Scientist: The target is the viral A-type inclusion protein from Phnomibacter, possibly a single domain of it.

Target sequence: MKTTVWALLALLSLAACKSNPKETSNTETSTAAAIPATLEDSMYKLVIAMHDEAMPKMNQLKGLQKTAQQQIDSLKATKNKANEMLMIRLEKVKLQLAAAEKGMDDWMAQFEPDPQQPTSEERGAYFKDQYEKAKVMRDNIFISLDSAAAIIR

Starting binder sequence: SERRRKLEALLAKARGRYRRLDRSLNRKMQANADQAAYAYNAGDYAGFEDAVNTYLDWGKSKGIFLKKLERRIARLLRKLAQ

Here is the predicted structure of the unmutated complex.
């Protein structure tokens, strides 16, 4: 699991603070350039960022599954036993890509953009939990793409 | 009443999220429609297909999220009508 710790840090910098201007202290120099985000709004934006980062990869996931299947079919047609291990690796990565694709579909099916909890704190906690789930979903997509890149050309 | 004010606040929040998601997802879809047009007119037909498929992927996300928000808004409007 070597995915991007750094993407998380970038998102937190963007959502949590007004970047790194060398604004010293929290004294009278705090530039209220924007109203501070609530936990609800901050976590909502992070959830959407995970989805938006992963969504452009969905076409690639689908294409690589098709390519893996095409290579499996070609290797089967050769009837060469030396290809058995490669076919097994291709089957495994095809299933991994499919699992990552299902992960996005399942996550979208259950995510509620306007949860019913009555307070902002409770809605913030919902989005925080959803952010962690969306991050796992995104990470699995990137891992599956890395796995495919090692096998599929 | 306080109940009515709370329902109106929840409705306003749901509508705000609807509008923001609609705009954001429409922008992503339009970017891919533009890319599809450039690729097609350049004779890059593989690039055209990739852009069309990505357009459709964003469209699926838009349909799922906006439909959920529409249902929520309808529920809140019904509660306000009581």
């Amino acid at each position: 699991m070597k995915t991007t710790v750094w993407a998380l840090l970038a998102l937190l910098s963007l959502a949590a603070c007004k970047s790194n201007p060398k604004e010293t202290s929290n004294t009278e120099t705090s530039t209220a350039a924007a109203i501070p985000a609530t936990l609800e709004d901050s976590m909502y934006k992070l959830v959407i960022a995970m989805h938006d980062e992963a969504m452009p990869k969905m076409n690639q996931l689908k294409g690589l599954q098709k390519t893996a299947q095409q290579q499996i079919d070609s290797l089967k047609a050769t009837k060469n036993k030396a290809n058995e291990m490669l076919m097994i690796r291709l089957e495994k990565v095809k299933l991994q890509l499919a699992a990552a694709e299902k992960g996005m579909d399942d996550w979208m099916a259950q995510f509620e953009p306007d949860p019913q909890q009555p307070t902002s704190e409770e809605r913030g906690a919902y989005f925080k939990d959803q952010y962690e789930k969306a991050k796992v979903m995104r990470d699995n997509i990137f891992i599956s793409l890395d796995s495919a890149a090692a096998i599929i050309r | 009443s306080e109940r009515r004010r709370k329902l109106e606040a929840l409705l306003a929040k749901a509508r705000g999220r609807y509008r923001r998601l609609d705009r954001s997802l429409n922008r992503k879809m339009q970017a891919n429609a533009d890319q599809a047009a450039y690729a097609y007119n350049a004779g890059d037909y593989a690039g055209f297909e990739d852009a069309v498929n990505t357009y459709l992927d964003w469209g699926k996300s838009k349909g799922i999220f906006l439909k959920k928000l529409e249902r929520r808004i309808a529920r809140l409007l019904r509660k306000l009508a009581q």

Colleague: The structures are computed rather than measured, and every effect on binding is a judgment drawn from how a prediction model rates the interface.

Scientist: What does R20E do to the starting binder?

Colleague: The modelled interface improves greatly. The start has no reliable placement on the target, so there are no old contacts to compare. E20, in the binder's first helix, only grazes target Y44, which hardly explains so large a gain. Perhaps an acid eases repulsion in this arginine-rich stretch of the binder. R20E carries forward.

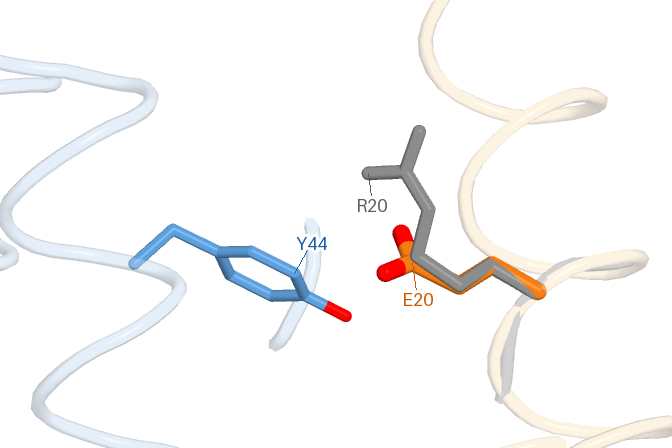
R20E beside target Y44, with the old binder laid onto the new pose, the old side chain gray, the new one orange and target residues blue. Each close-up shows one of several predicted models, with close polar atoms joined by dashes; some don't hold up in repeat predictions, and the text doesn't count them.

Scientist: With E20 in place, how does K13L fare?

Colleague: Predicted binding is much weaker. K13, in the first helix, rests against target E40 and forms a salt bridge with D41. Leucine only skims target E40, D114 and R123, and binder R17 loses its own bridge to D41. This acidic patch seems to need a positive partner, so K13 stays.

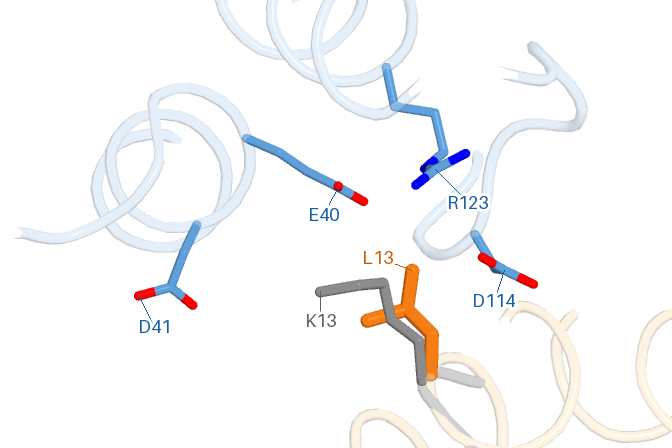
K13L with target E40, D41, D114 and R123.

Scientist: What about K68D, in the second helix?

Colleague: It is predicted to weaken binding. K68 hydrogen bonds to the backbone of target M108, A109 and F111 and lies against P113. Aspartate keeps no lasting contact, and the binder sits differently. Lysine probably donates to backbone carbonyls where a target helix ends, which a short acid cannot do. The change is dropped.

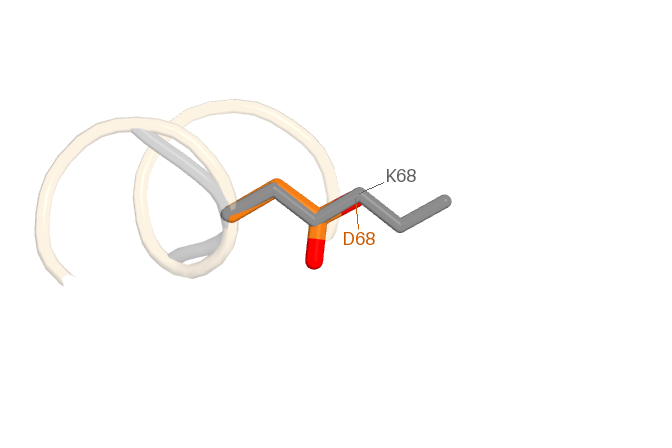
K68D, with the old binder laid onto the new pose and no target residue near enough to draw.

Scientist: And K6Q, near the binder's N-terminus?

Colleague: Predicted binding is stronger. K6 has no consistent contact with the target, while glutamine lightly touches P118 in a target loop. That touch may help, as may removing a positive charge just after a run of arginines. The best design so far now carries K6Q/R20E.

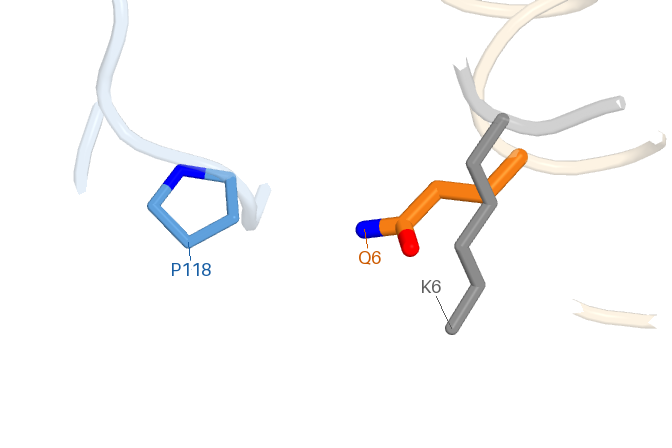
K6Q with target P118.

Scientist: What happens with Q6R at that same position?

Colleague: The modelled interface deteriorates. The light touch on target P118 disappears, and arginine finds no replacement. Both lysine and arginine trail glutamine here, which suggests that a neutral side chain suits the position better than a positive one. Q6 remains.

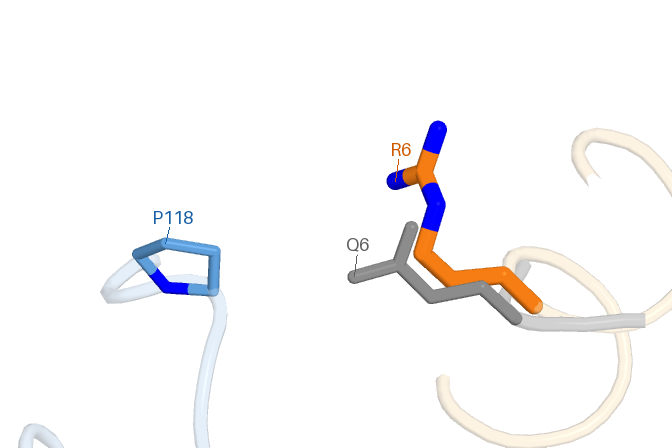
Q6R with target P118.

Scientist: How does K60Y compare with the best design so far?

Colleague: It is predicted to weaken binding sharply. K60, in the second helix, forms a salt bridge with target D105. Tyrosine gives that up and leans on target M108 instead. The new hydrophobic contact apparently cannot make up for the lost charge pair, so K60 is kept.

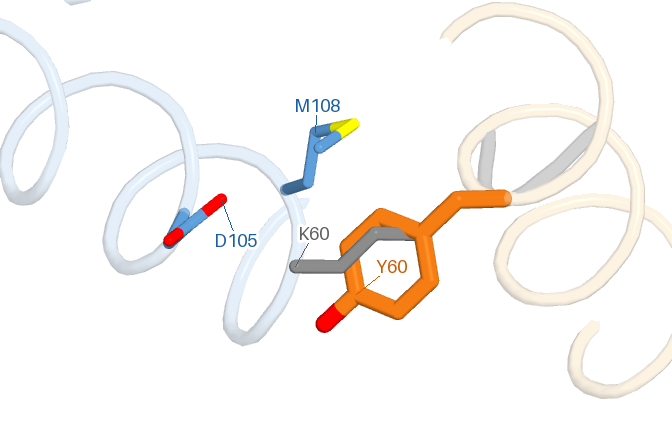
K60Y with target D105 and M108.

Scientist: What if the acid at binder position 20 is shortened, with E20D?

Colleague: Predicted binding is essentially unchanged. Aspartate loses glutamate's faint contact with target Y44, so that contact looks dispensable. The negative charge they share is more likely what counts. With nothing gained, E20 stays.

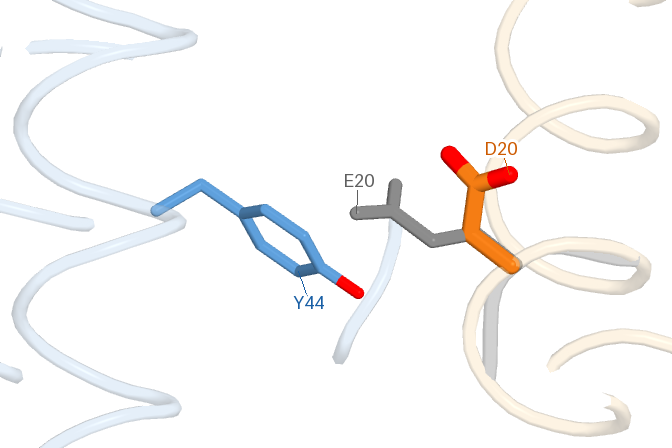
E20D with target Y44.

Scientist: What does Y40L do in the binder's first helix?

Colleague: The modelled interface deteriorates badly. Binder Y40 just brushes target L9, and leucine holds no stable contact. Losing so little does not account for the size of the drop. The aromatic ring might support the binder's own fold or its position beside the target's hydrophobic N-terminal segment. The tyrosine is retained.

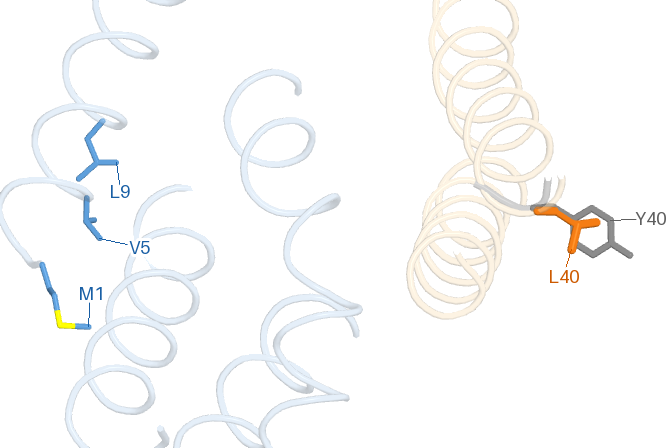
Y40L with target M1, V5 and L9.

Scientist: Back at binder position 60, how does K60D come out?

Colleague: Predicted binding is far weaker. The salt bridge to target D105 goes, and aspartate makes no persistent contact, while presumably putting like charges near each other. Tyrosine and aspartate differ widely, yet both lose the bridge and both fare poorly, which points to the value of K60's positive charge.

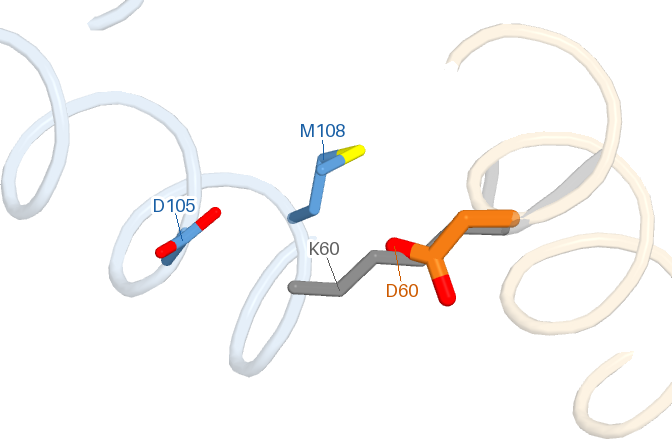
K60D with target D105 and M108.

Scientist: And L77E, toward the end of the second helix?

Colleague: That is predicted to weaken binding severely. Neither leucine nor glutamate has a sustained contact with the target, so the contacts offer no explanation. Leucine may help hold the binder's helices together, a job that a charged side chain does poorly. L77 stays.

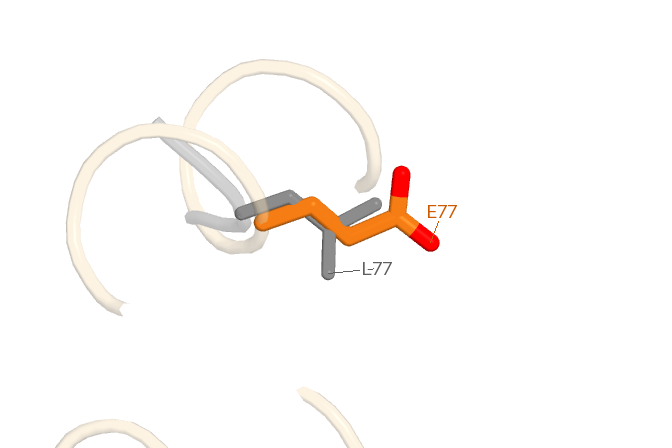
L77E, with the old binder laid onto the new pose and no target residue within drawing range.

Scientist: Methionine is long and flexible like lysine. What does K13M give?

Colleague: A much weaker predicted interaction. Methionine still rests against target E40, but the salt bridge with D41 is gone, and binder F65 also loses its contact with target P113. Taken with leucine, this suggests that shape alone is not enough and that K13 contributes through its charge.

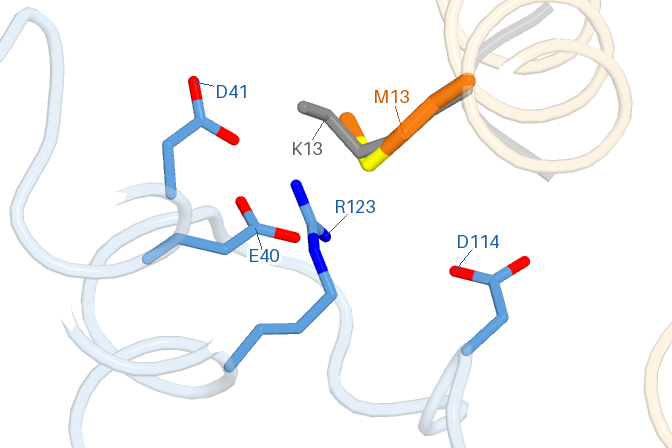
K13M with target E40, D41, D114 and R123.

Scientist: How about W58V, in the second helix?

Colleague: The modelled interface deteriorates markedly. W58 spreads across target H51, D52, M55 and P56, whereas valine scarcely reaches M55. Binder F65 again comes away from target P113. The broad indole ring probably covers a stretch of target helix that a small branched side chain cannot span, and W58 is kept.

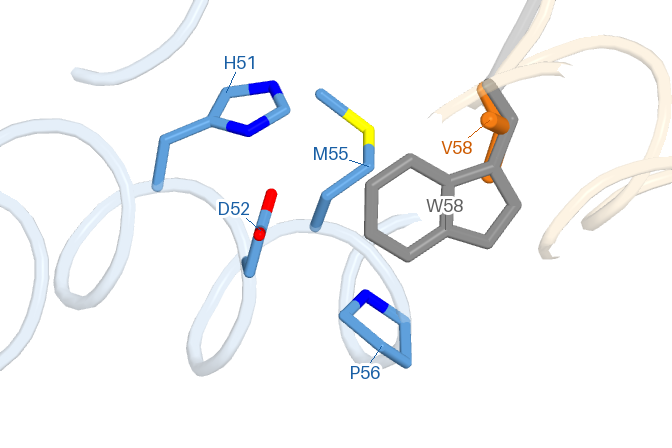
W58V with target H51, D52, M55 and P56.

Scientist: What follows from S24A, in the first helix?

Colleague: Predicted binding is weaker. S24 makes a glancing contact with target D52 that alanine lacks, and binder K28 stops packing against D52 as well. The serine hydroxyl may suit this acidic spot and help keep the neighboring helical turn close to it. S24 remains.

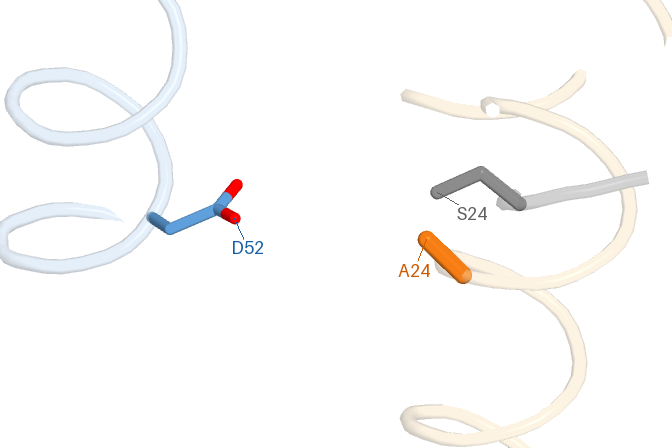
S24A with target D52.

Scientist: What does E20R do, now that Q6 is present?

Colleague: Restoring arginine is predicted to weaken binding greatly. The faint contact with target Y44 is lost, and although binder K13 gains a salt bridge to target E40, that does not compensate. Since aspartate also misses Y44 at no evident cost, the charge reversal is the likelier cause. E20 stays.

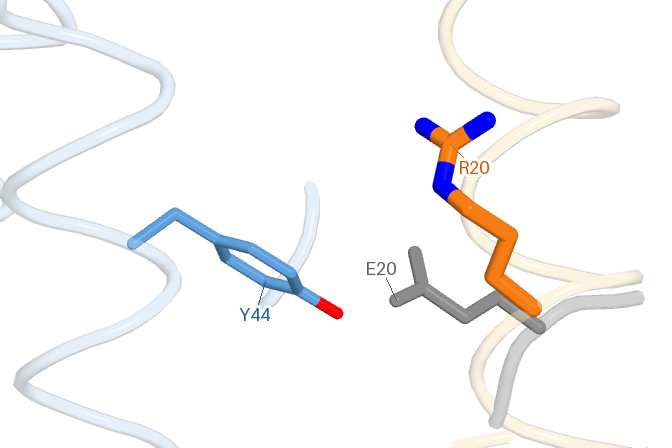
E20R with target Y44.

Scientist: D57N keeps the shape of a second-helix side chain and removes its charge. How does that do?

Colleague: Predicted binding becomes much weaker. D57 forms a salt bridge with target K62 and a hydrogen bond to the backbone of N59. Asparagine has neither, and merely skims target M55, M58 and N59. With the size nearly the same, the carboxylate looks like the important feature, and D57 is retained.

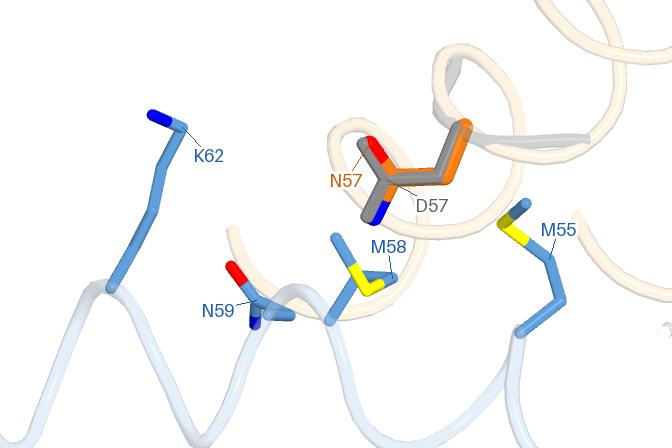
D57N with target M55, M58, N59 and K62.

Scientist: And D50P, earlier in that helix?

Colleague: The modelled interface deteriorates steeply. D50 hydrogen bonds to target N59, which proline only grazes. Proline also lacks the backbone NH that a helix relies on, so the lost bond, a distorted helix or both could be responsible. D50 is kept.

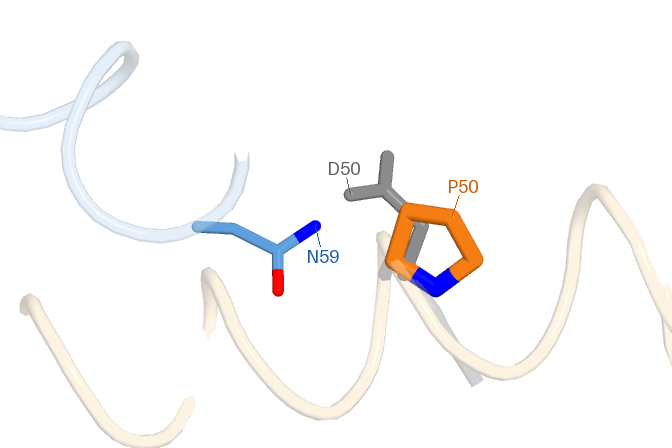
D50P with target N59, the old binder laid onto the new pose.

Scientist: What is the effect of V52Y on the binder?

Colleague: Predicted binding is far stronger. V52, in the second helix, makes no regular contact with the target, while tyrosine packs against target L8. The longer aromatic side chain seems to reach a hydrophobic surface that valine leaves uncovered. V52Y joins K6Q/R20E in the best design so far.

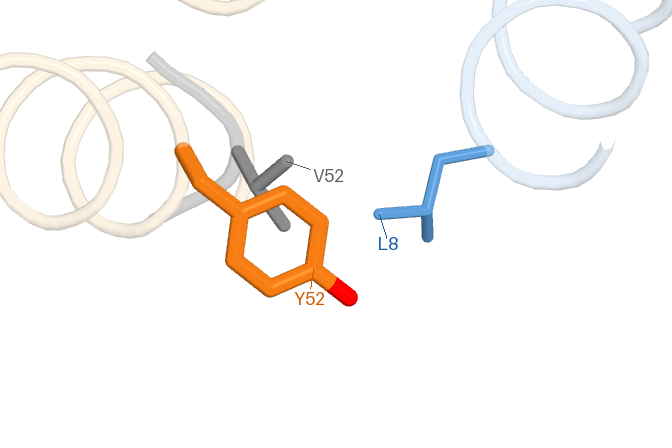
V52Y with target L8.

Scientist: On that background, what does A33V do?

Colleague: It is predicted to weaken binding. A33, in the first helix, lightly touches target L9 and L12, and valine keeps neither contact despite being larger. Its branched side chain may crowd a close fit, and valine is also less comfortable in a helix than alanine. A33 stays.

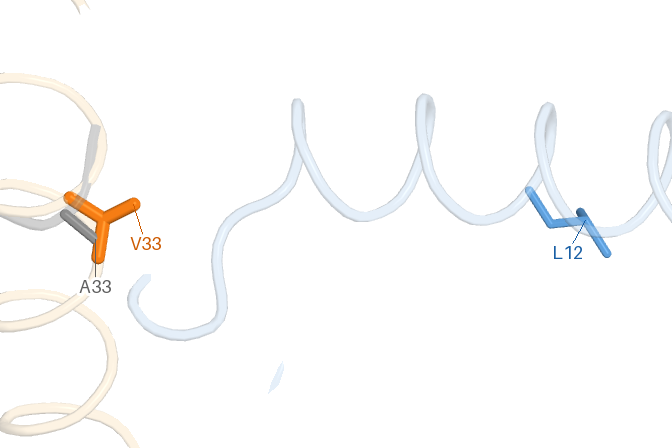
A33V with target L12.

Scientist: Which design is best overall?

Colleague: The one with K6Q/R20E/V52Y. Its predicted binding is far stronger than the start's, and its interface is modelled with confidence.

Final sequence: SERRRQLEALLAKARGRYRELDRSLNRKMQANADQAAYAYNAGDYAGFEDAYNTYLDWGKSKGIFLKKLERRIARLLRKLAQ

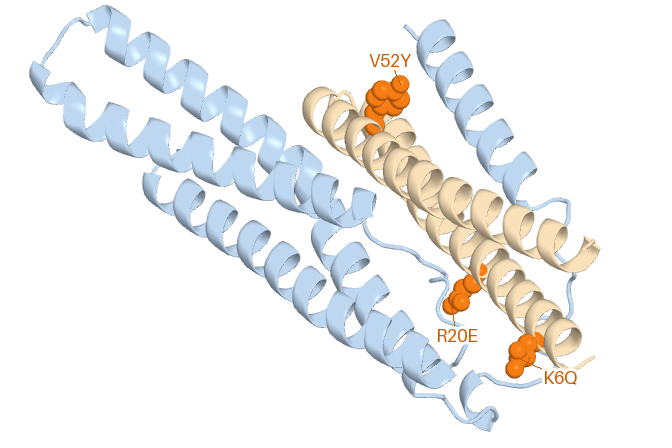
The final complex, with the target pale blue, the binder pale orange and the side chains changed by K6Q/R20E/V52Y as orange spheres.

Scientist: So what does this target want from a binder?

Colleague: The predictions favor matched charges around patches of large hydrophobic side chains. On the first helix, binder K13 pairs with target D41, and R17 with target E40, D41 and D114. On the second, binder K60 pairs with target D105, and binder D57 with target K62. Binder K68 appears to need a long hydrogen bond donor for the target backbone at M108, A109 and F111, and binder D50 a polar group for target N59.

For packing, they favor a broad ring at binder W58, over target H51, D52, M55 and P56, and an aromatic at binder Y52, against target L8. The final model also places binder Y55 on target L12, F65 among target H51, W107, M108, F111 and P113, and R72 in a salt bridge with target D114. These and R17 are never varied, so their importance is inferred from contacts alone.

Binder positions with little or no contact matter too. The predictions prefer an acid at 20, neutral glutamine at 6, serine at 24, small alanine at 33, tyrosine at 40 and leucine at 77. They argue against neutralizing or reversing the paired charges at 13, 57 and 60, shrinking W58, placing an acid at 68 or 77 or a proline at 50, and putting positive charge at 6 or 20.